The target is a DUF1858 domain-containing protein.

Target sequence: MKVTKDMGILDAVNAYPDSVNVFQAYGMHCFGCMAARFESIEAGAIAHGIDVDALIRSINDALDAVDLTKN

Starting nanobody, numbered sequentially along the chain: QWQLVESGGGLVQAGGSLRLSCTASGFLDDDTKSAWYRQTAGNEREWVAFILAENVTIYAKSVKGRFTISRDNAKNTVYLQMNSLKPEDTAVYYCATGPSSSSRRSYWHWGQGTPVTVSS

Co-folded model of the target and the binder:
């Protein structure tokens, strides 16, 4: 699992740029704004009414799916 | 044993539409992730669209707004609706599916591919 709920939002998107699409699909935009307000993905997700476990699962599933192209 | 069978590919003129189907022999549910990939000869496989847990959909920039991924769990089928097709969309299209607990590549199942040709 590459991204955890404890990670900073900018740290996660900088380390794993493919995660941006997943955050946006859940309605989380403007990552600089969120990083200024929230210490972690969990905190940002809760504030947006997003299921934290679903968000983390979707991020890691997308990253795994992208990794399949690197055969 | 899981098997995936893609269908719906073929020859179509630019601007046209195709719907690809990927039917699984096992169960699809809301905890199953599914994806479409495509590959042209001599190039790396590229991802096209994902349908993730809770029906979250993600698209490659080159197809966003033109392609739609969907899932019908009652039919064990994942679809890719391809509209406004361009010659650049010509490729063999592959379906893949796996469980959403997804830290392991060995849990992905792949189809054999369905060729799509878009003529100008």
């Amino acid at each position: 699992m590459k991204v955890t709920k404890d990670m900073g939002i900018l740290d996660a998107v900088n380390a794993y740029p493919d995660s941006v699409n997943v955050f946006q699909a859940y309605g989380m935009h403007c990552f600089g704004c969120m990083a200024a307000r929230f210490e972690s993905i969990e905190a940002g997700a809760i504030a947006h009414g997003i299921d934290v476990d679903a968000l983390i699962r979707s991020i890691n599933d997308a990253l795994d799916a992208v990794d399949l192209t690197k055969n | 044993q899981w098997q995936l069978v893609e269908s719906g590919g073929g020859l179509v003129q630019a601007g046209g539409s195709l719907r690809l189907s990927c039917t699984a022999s096992g169960f699809l549910d809301d905890d199953t992730k599914s994806a479409w990939y495509r590959q042209t000869a001599g190039n790396e496989r590229e991802w096209v669209a994902f349908i993730l847990a809770e029906n979250v959909t993600i698209y490659a920039k080159s197809v966003k707004g033109r392609f739609t991924i969907s899932r019908d769990n009652a039919k064990n089928t994942v679809y890719l609706q391809m509209n406004s097709l361009k010659p650049e969309d010509t490729a063999v299209y592959y379906c893949a599916t796996g469980p959403s607990s997804s830290s392991r590549r060995s849990y992905w199942h792949w189809g054999q591919g369905t060729p799509v040709t878009v003529s100008s």

All structures and changes in binding described here are computed, not measured in the lab.

With S100H+S102K in CDR3, the binder's predicted hold on the target loosens. S100 originally rests against target R57 and hydrogen-bonds to target D61, while S102 has no stable partner. The variant cannot be placed reliably on the target, so contacts offer no explanation. The starting design remains the running best.

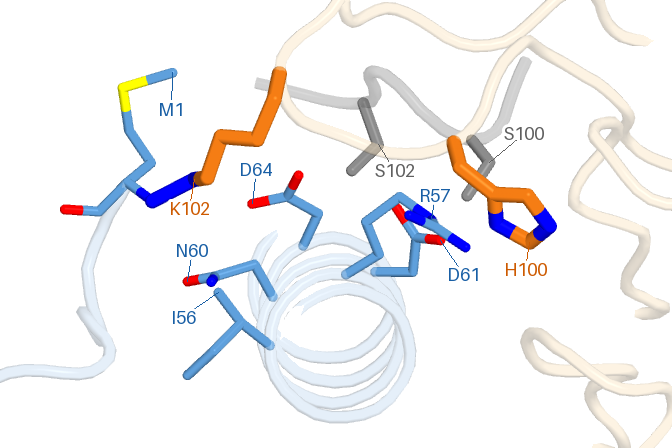
S100H+S102K near target R57, D61 and D64, with old side chains in gray, new ones in orange and target residues in blue. Each close-up shows one of several predicted models, with close polar atoms joined by dashes; the text goes by what most predictions agree on, which may be fewer bonds.

L52N+S103R likely gives a far better binder than the running best, and both changes are kept. In CDR2, L52 only leans on target S58, whereas N52 hydrogen-bonds to it, which may suit that polar spot. Position 103 has no lasting contact before or after. Binder E54 and S106 gain hydrogen bonds to target Y26 and D64, respectively. Neither change can be credited alone.

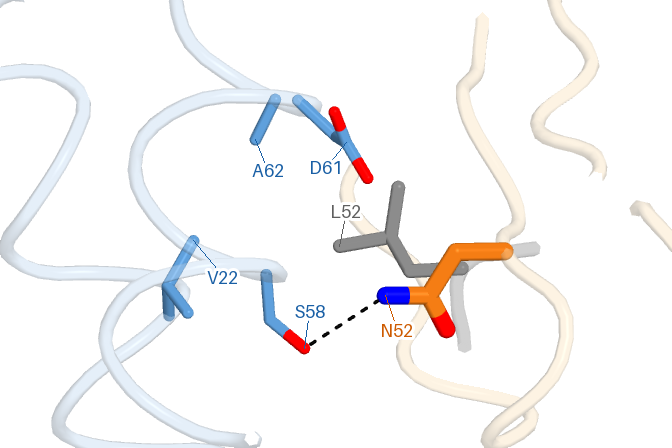
L52N beside target S58, D61 and A62.

E54Q+S100Y is predicted to make the nanobody bind worse and is dropped. E54 hydrogen-bonds to target Y26 and forms a salt bridge with target R57; neutral Q54 only grazes the surface. Y100 loses the serine's contacts with target R57 and D61. Either loss could be responsible.

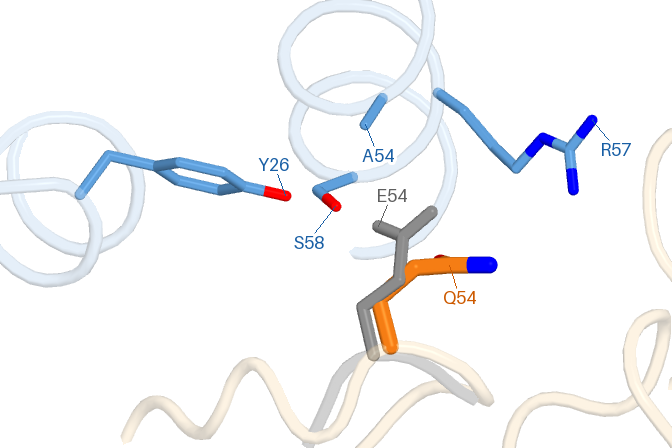
E54Q near target Y26, R57 and S58.

With S101G, the modelled hold tightens, giving a new running best. Glycine gives up a side-chain hydrogen bond to target D61 but retains the backbone one. Binder R103 now reaches target M1, and framework R45 gains a backbone hydrogen bond with target T69. Glycine's flexibility may let CDR3 settle more comfortably.

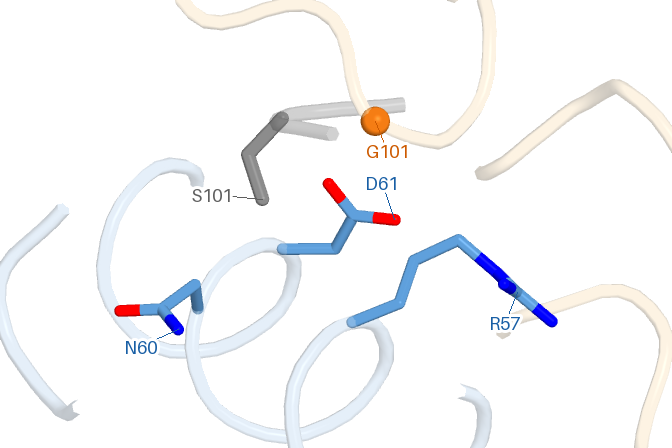
S101G beside target R57, N60 and D61.

R105Y+W108Y likely yields a poorer binder than the running best and is set aside. R105 hydrogen-bonds to the backbone of target L68, and W108 covers target A65 and L68. Neither new tyrosine keeps a stable contact. Binder Y107 moves onto that patch, apparently without making up the loss.

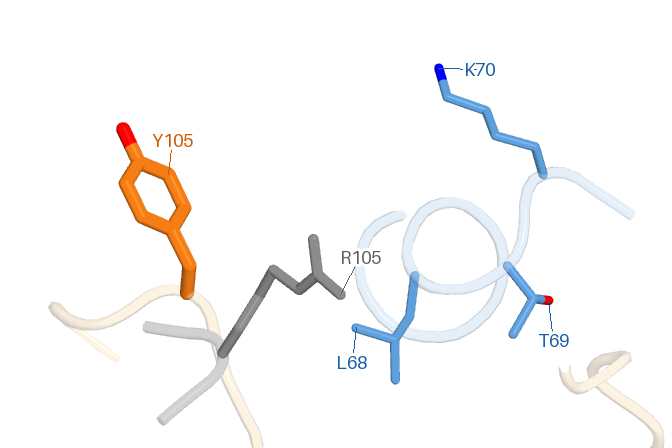
R105Y near target L68, T69 and K70.

A35Q+F50I is expected to make binding far worse and is discarded. Binder A35 just brushes target A65, while F50 lies across target D61, A62 and A65. No reliable arrangement emerges for the variant, so crowding by glutamine and loss of the flat ring are only possible explanations.

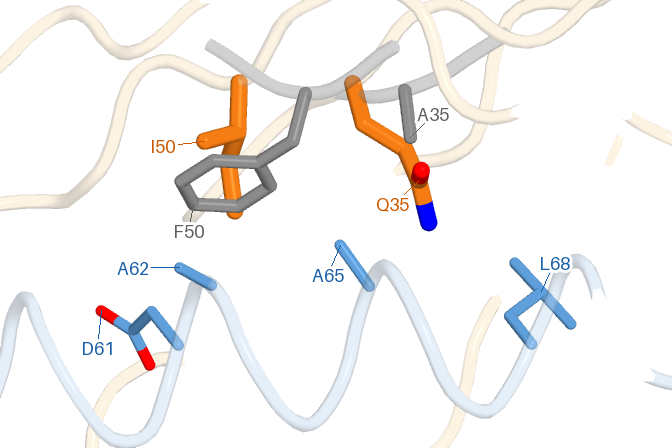
A35Q+F50I near target D61, A62, A65 and L68.

With W108M, the computed grip weakens, so tryptophan stays. Its broad ring contacts target A65 and L68, whereas methionine only skims the leucine. Binder R45 also lets go of target T69. This single change suggests that the nonpolar patch needs the size and shape of tryptophan as well as its hydrophobicity.

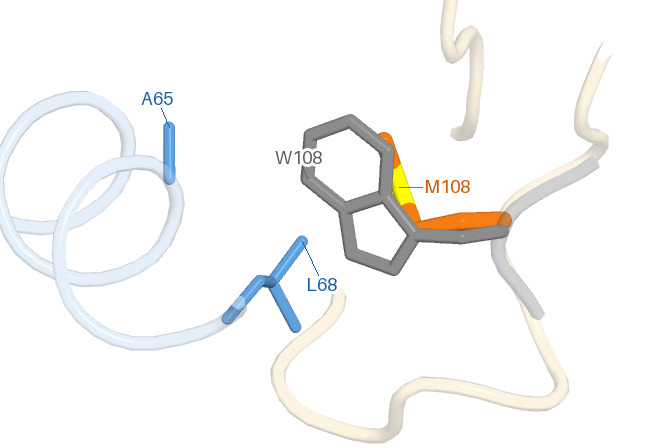
W108M beside target A65 and L68.

S100Y alone likely makes a far poorer binder than the running best and is rejected. By now S100 touches target R57 and D61 only lightly, while tyrosine lies against that arginine and hydrogen-bonds to it. These added contacts do not explain the result, a reminder that a new bond need not improve a design.

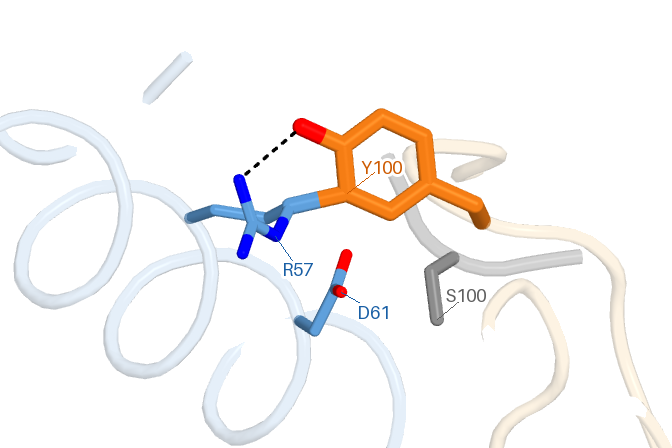
S100Y beside target R57 and D61.

E54D+R105Y is predicted to weaken binding greatly and is not kept. The shorter D54 retains the hydrogen bond to target Y26 but loses the bond to target S58 and the salt bridge with target R57. Y105 again loses target L68. Reach may matter at both positions, though their effects cannot be separated.

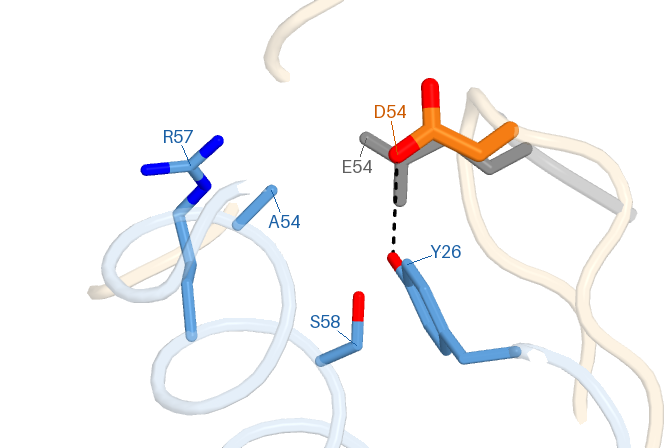
E54D near target Y26, R57 and S58.

With K33H in CDR1, the predicted hold slackens, and lysine is retained. Both side chains sit against target D61, but only lysine forms a salt bridge with it. Histidine is shorter and mostly uncharged at neutral pH, so the missing charge pair is the probable cost.

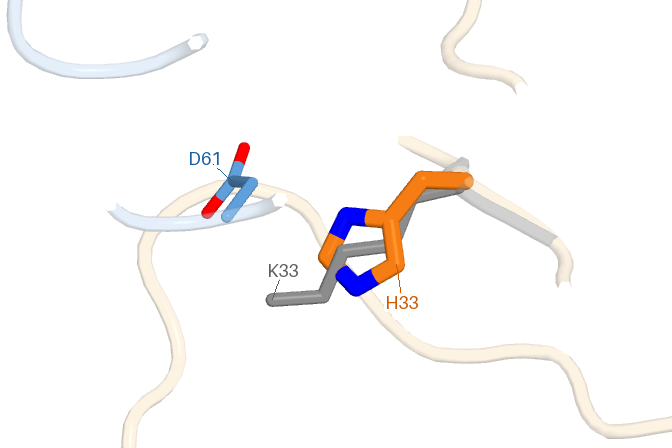
K33H beside target D61.

F50H+S102K is likely a much poorer binder than the running best and is dropped. H50 touches target D61, A62 and A65 just as phenylalanine does, but a polar ring may suit the two alanines less well. Position 102 merely shifts a glancing contact from target D61 to D64. Binder E54 also loses its hydrogen bond to target Y26, and the cause remains uncertain.

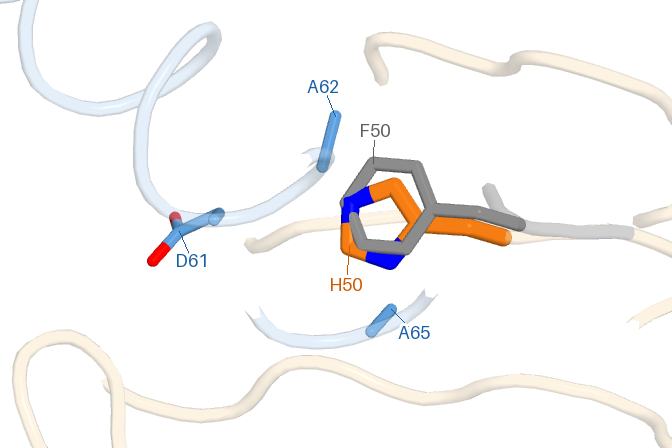
F50H beside target D61, A62 and A65.

D29S+N52D is computed to make the nanobody bind better, and it becomes the running best. Position 29 in CDR1 has no stable target contact in either form, and D52 hydrogen-bonds to target S58 as asparagine does. Binder E54 loses its bond to target Y26. The contacts explain neither the gain nor which change supplies it.

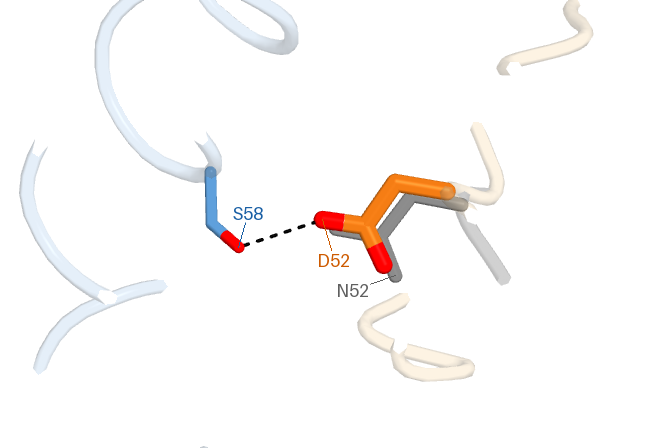
N52D beside target S58.

With G101W+R103Q, the modelled hold loosens, and the running best stands. W101 preserves the backbone bond to target D61 and reaches target M1 and N60. Q103, however, loses the arginine's contacts with those two residues and its salt bridge with target D64. The added bulk may not compensate for that bridge.

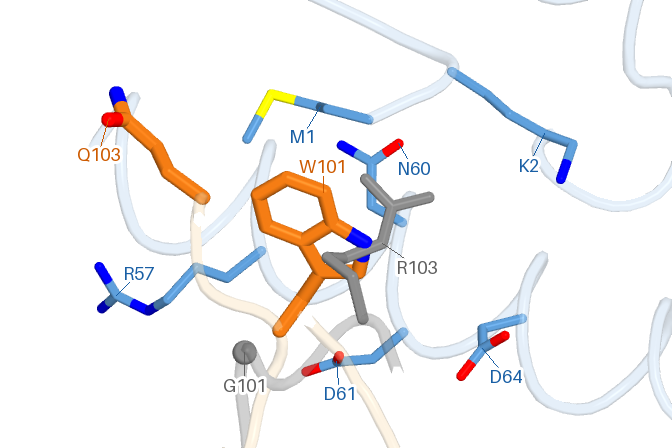
G101W+R103Q near target M1, N60, D61 and D64.

I58V+R103S is predicted to give a poorer binder than the running best and is set aside. In CDR2, the smaller V58 still meets target N21 but no longer target A62. S103 only brushes target D64, without a salt bridge. This again hints that R103 is useful, although valine may share the cost.

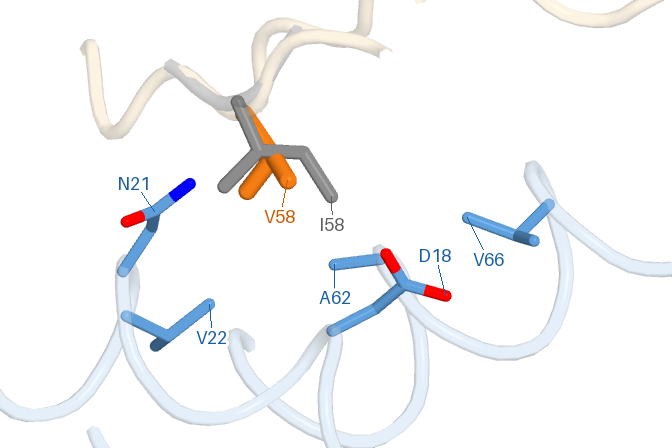
I58V near target N21, V22 and A62.

R105Y+W108L is expected to worsen binding and is discarded. Y105 finds target A65 but gives up the hydrogen bond to the backbone of target L68, and L108 has no steady partner. Binder Y37 and R45 both lose target T69, suggesting that this whole edge of the interface is disturbed.

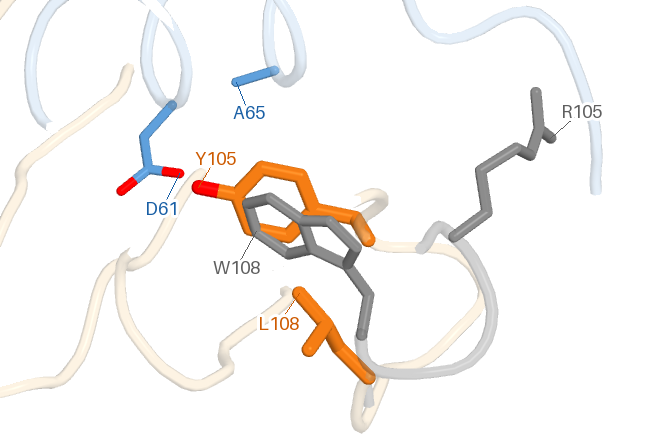
R105Y+W108L near target D61 and A65, with the old binder laid onto the new pose.

With D52S+R105N, the predicted grip weakens, so neither change is carried forward. S52 still hydrogen-bonds to target S58. N105 touches target L68 but no longer bonds to its backbone, perhaps because it is too short. Binder E54 gains contacts, including a salt bridge with target R57, but these seem insufficient.

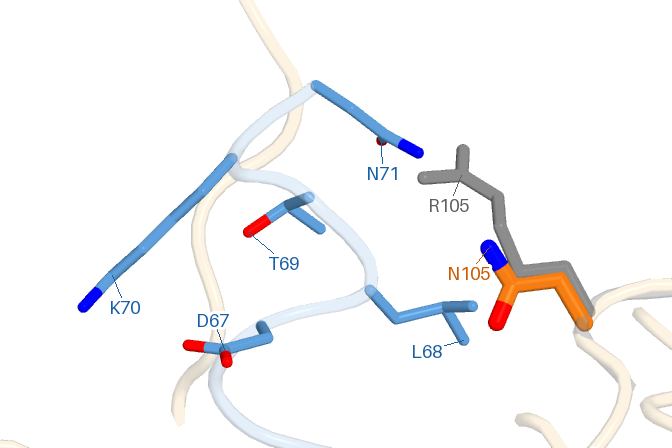
R105N near target D67, L68 and T69.

The best design overall carries D29S+L52D+S101G+S103R. Its interface is modelled with confidence, and it is predicted to bind far better than the starting nanobody.

Final sequence: QWQLVESGGGLVQAGGSLRLSCTASGFLSDDTKSAWYRQTAGNEREWVAFIDAENVTIYAKSVKGRFTISRDNAKNTVYLQMNSLKPEDTAVYYCATGPSGSRRRSYWHWGQGTPVTVSS

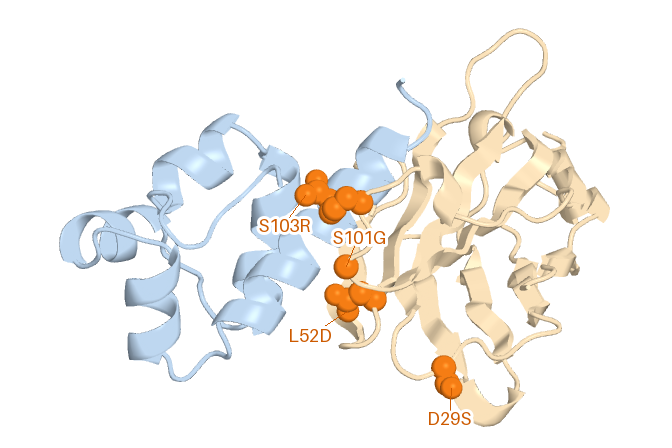
The whole final complex, with the target in pale blue, the binder in pale orange and side chains that differ from the start as orange spheres.

The predictions favor a binder that follows the target's C-terminal helix, matching its acids with positive charges and its nonpolar patches with aromatic rings. Binder K33 and R103 supply long, basic side chains for target D61 and D64. Binder F50 and W108 cover target A62, A65 and L68, while I58 lies against target N21 and A62. Framework Y37, R45, W47 and W110 extend the contact along target A65 to T69, and binder R105 provides a long hydrogen-bond donor for the backbone of target L68.

They also favor a short polar residue at binder position 52 facing target S58, with aspartate in the best design, along with glutamate at 54, serine at 100 and glycine at 101. Single changes argue against tyrosine at 100, histidine at 33 and methionine at 108. Paired changes suggest, less directly, avoiding replacements for F50, R103 or R105, a smaller residue at 58, and lysine at 102.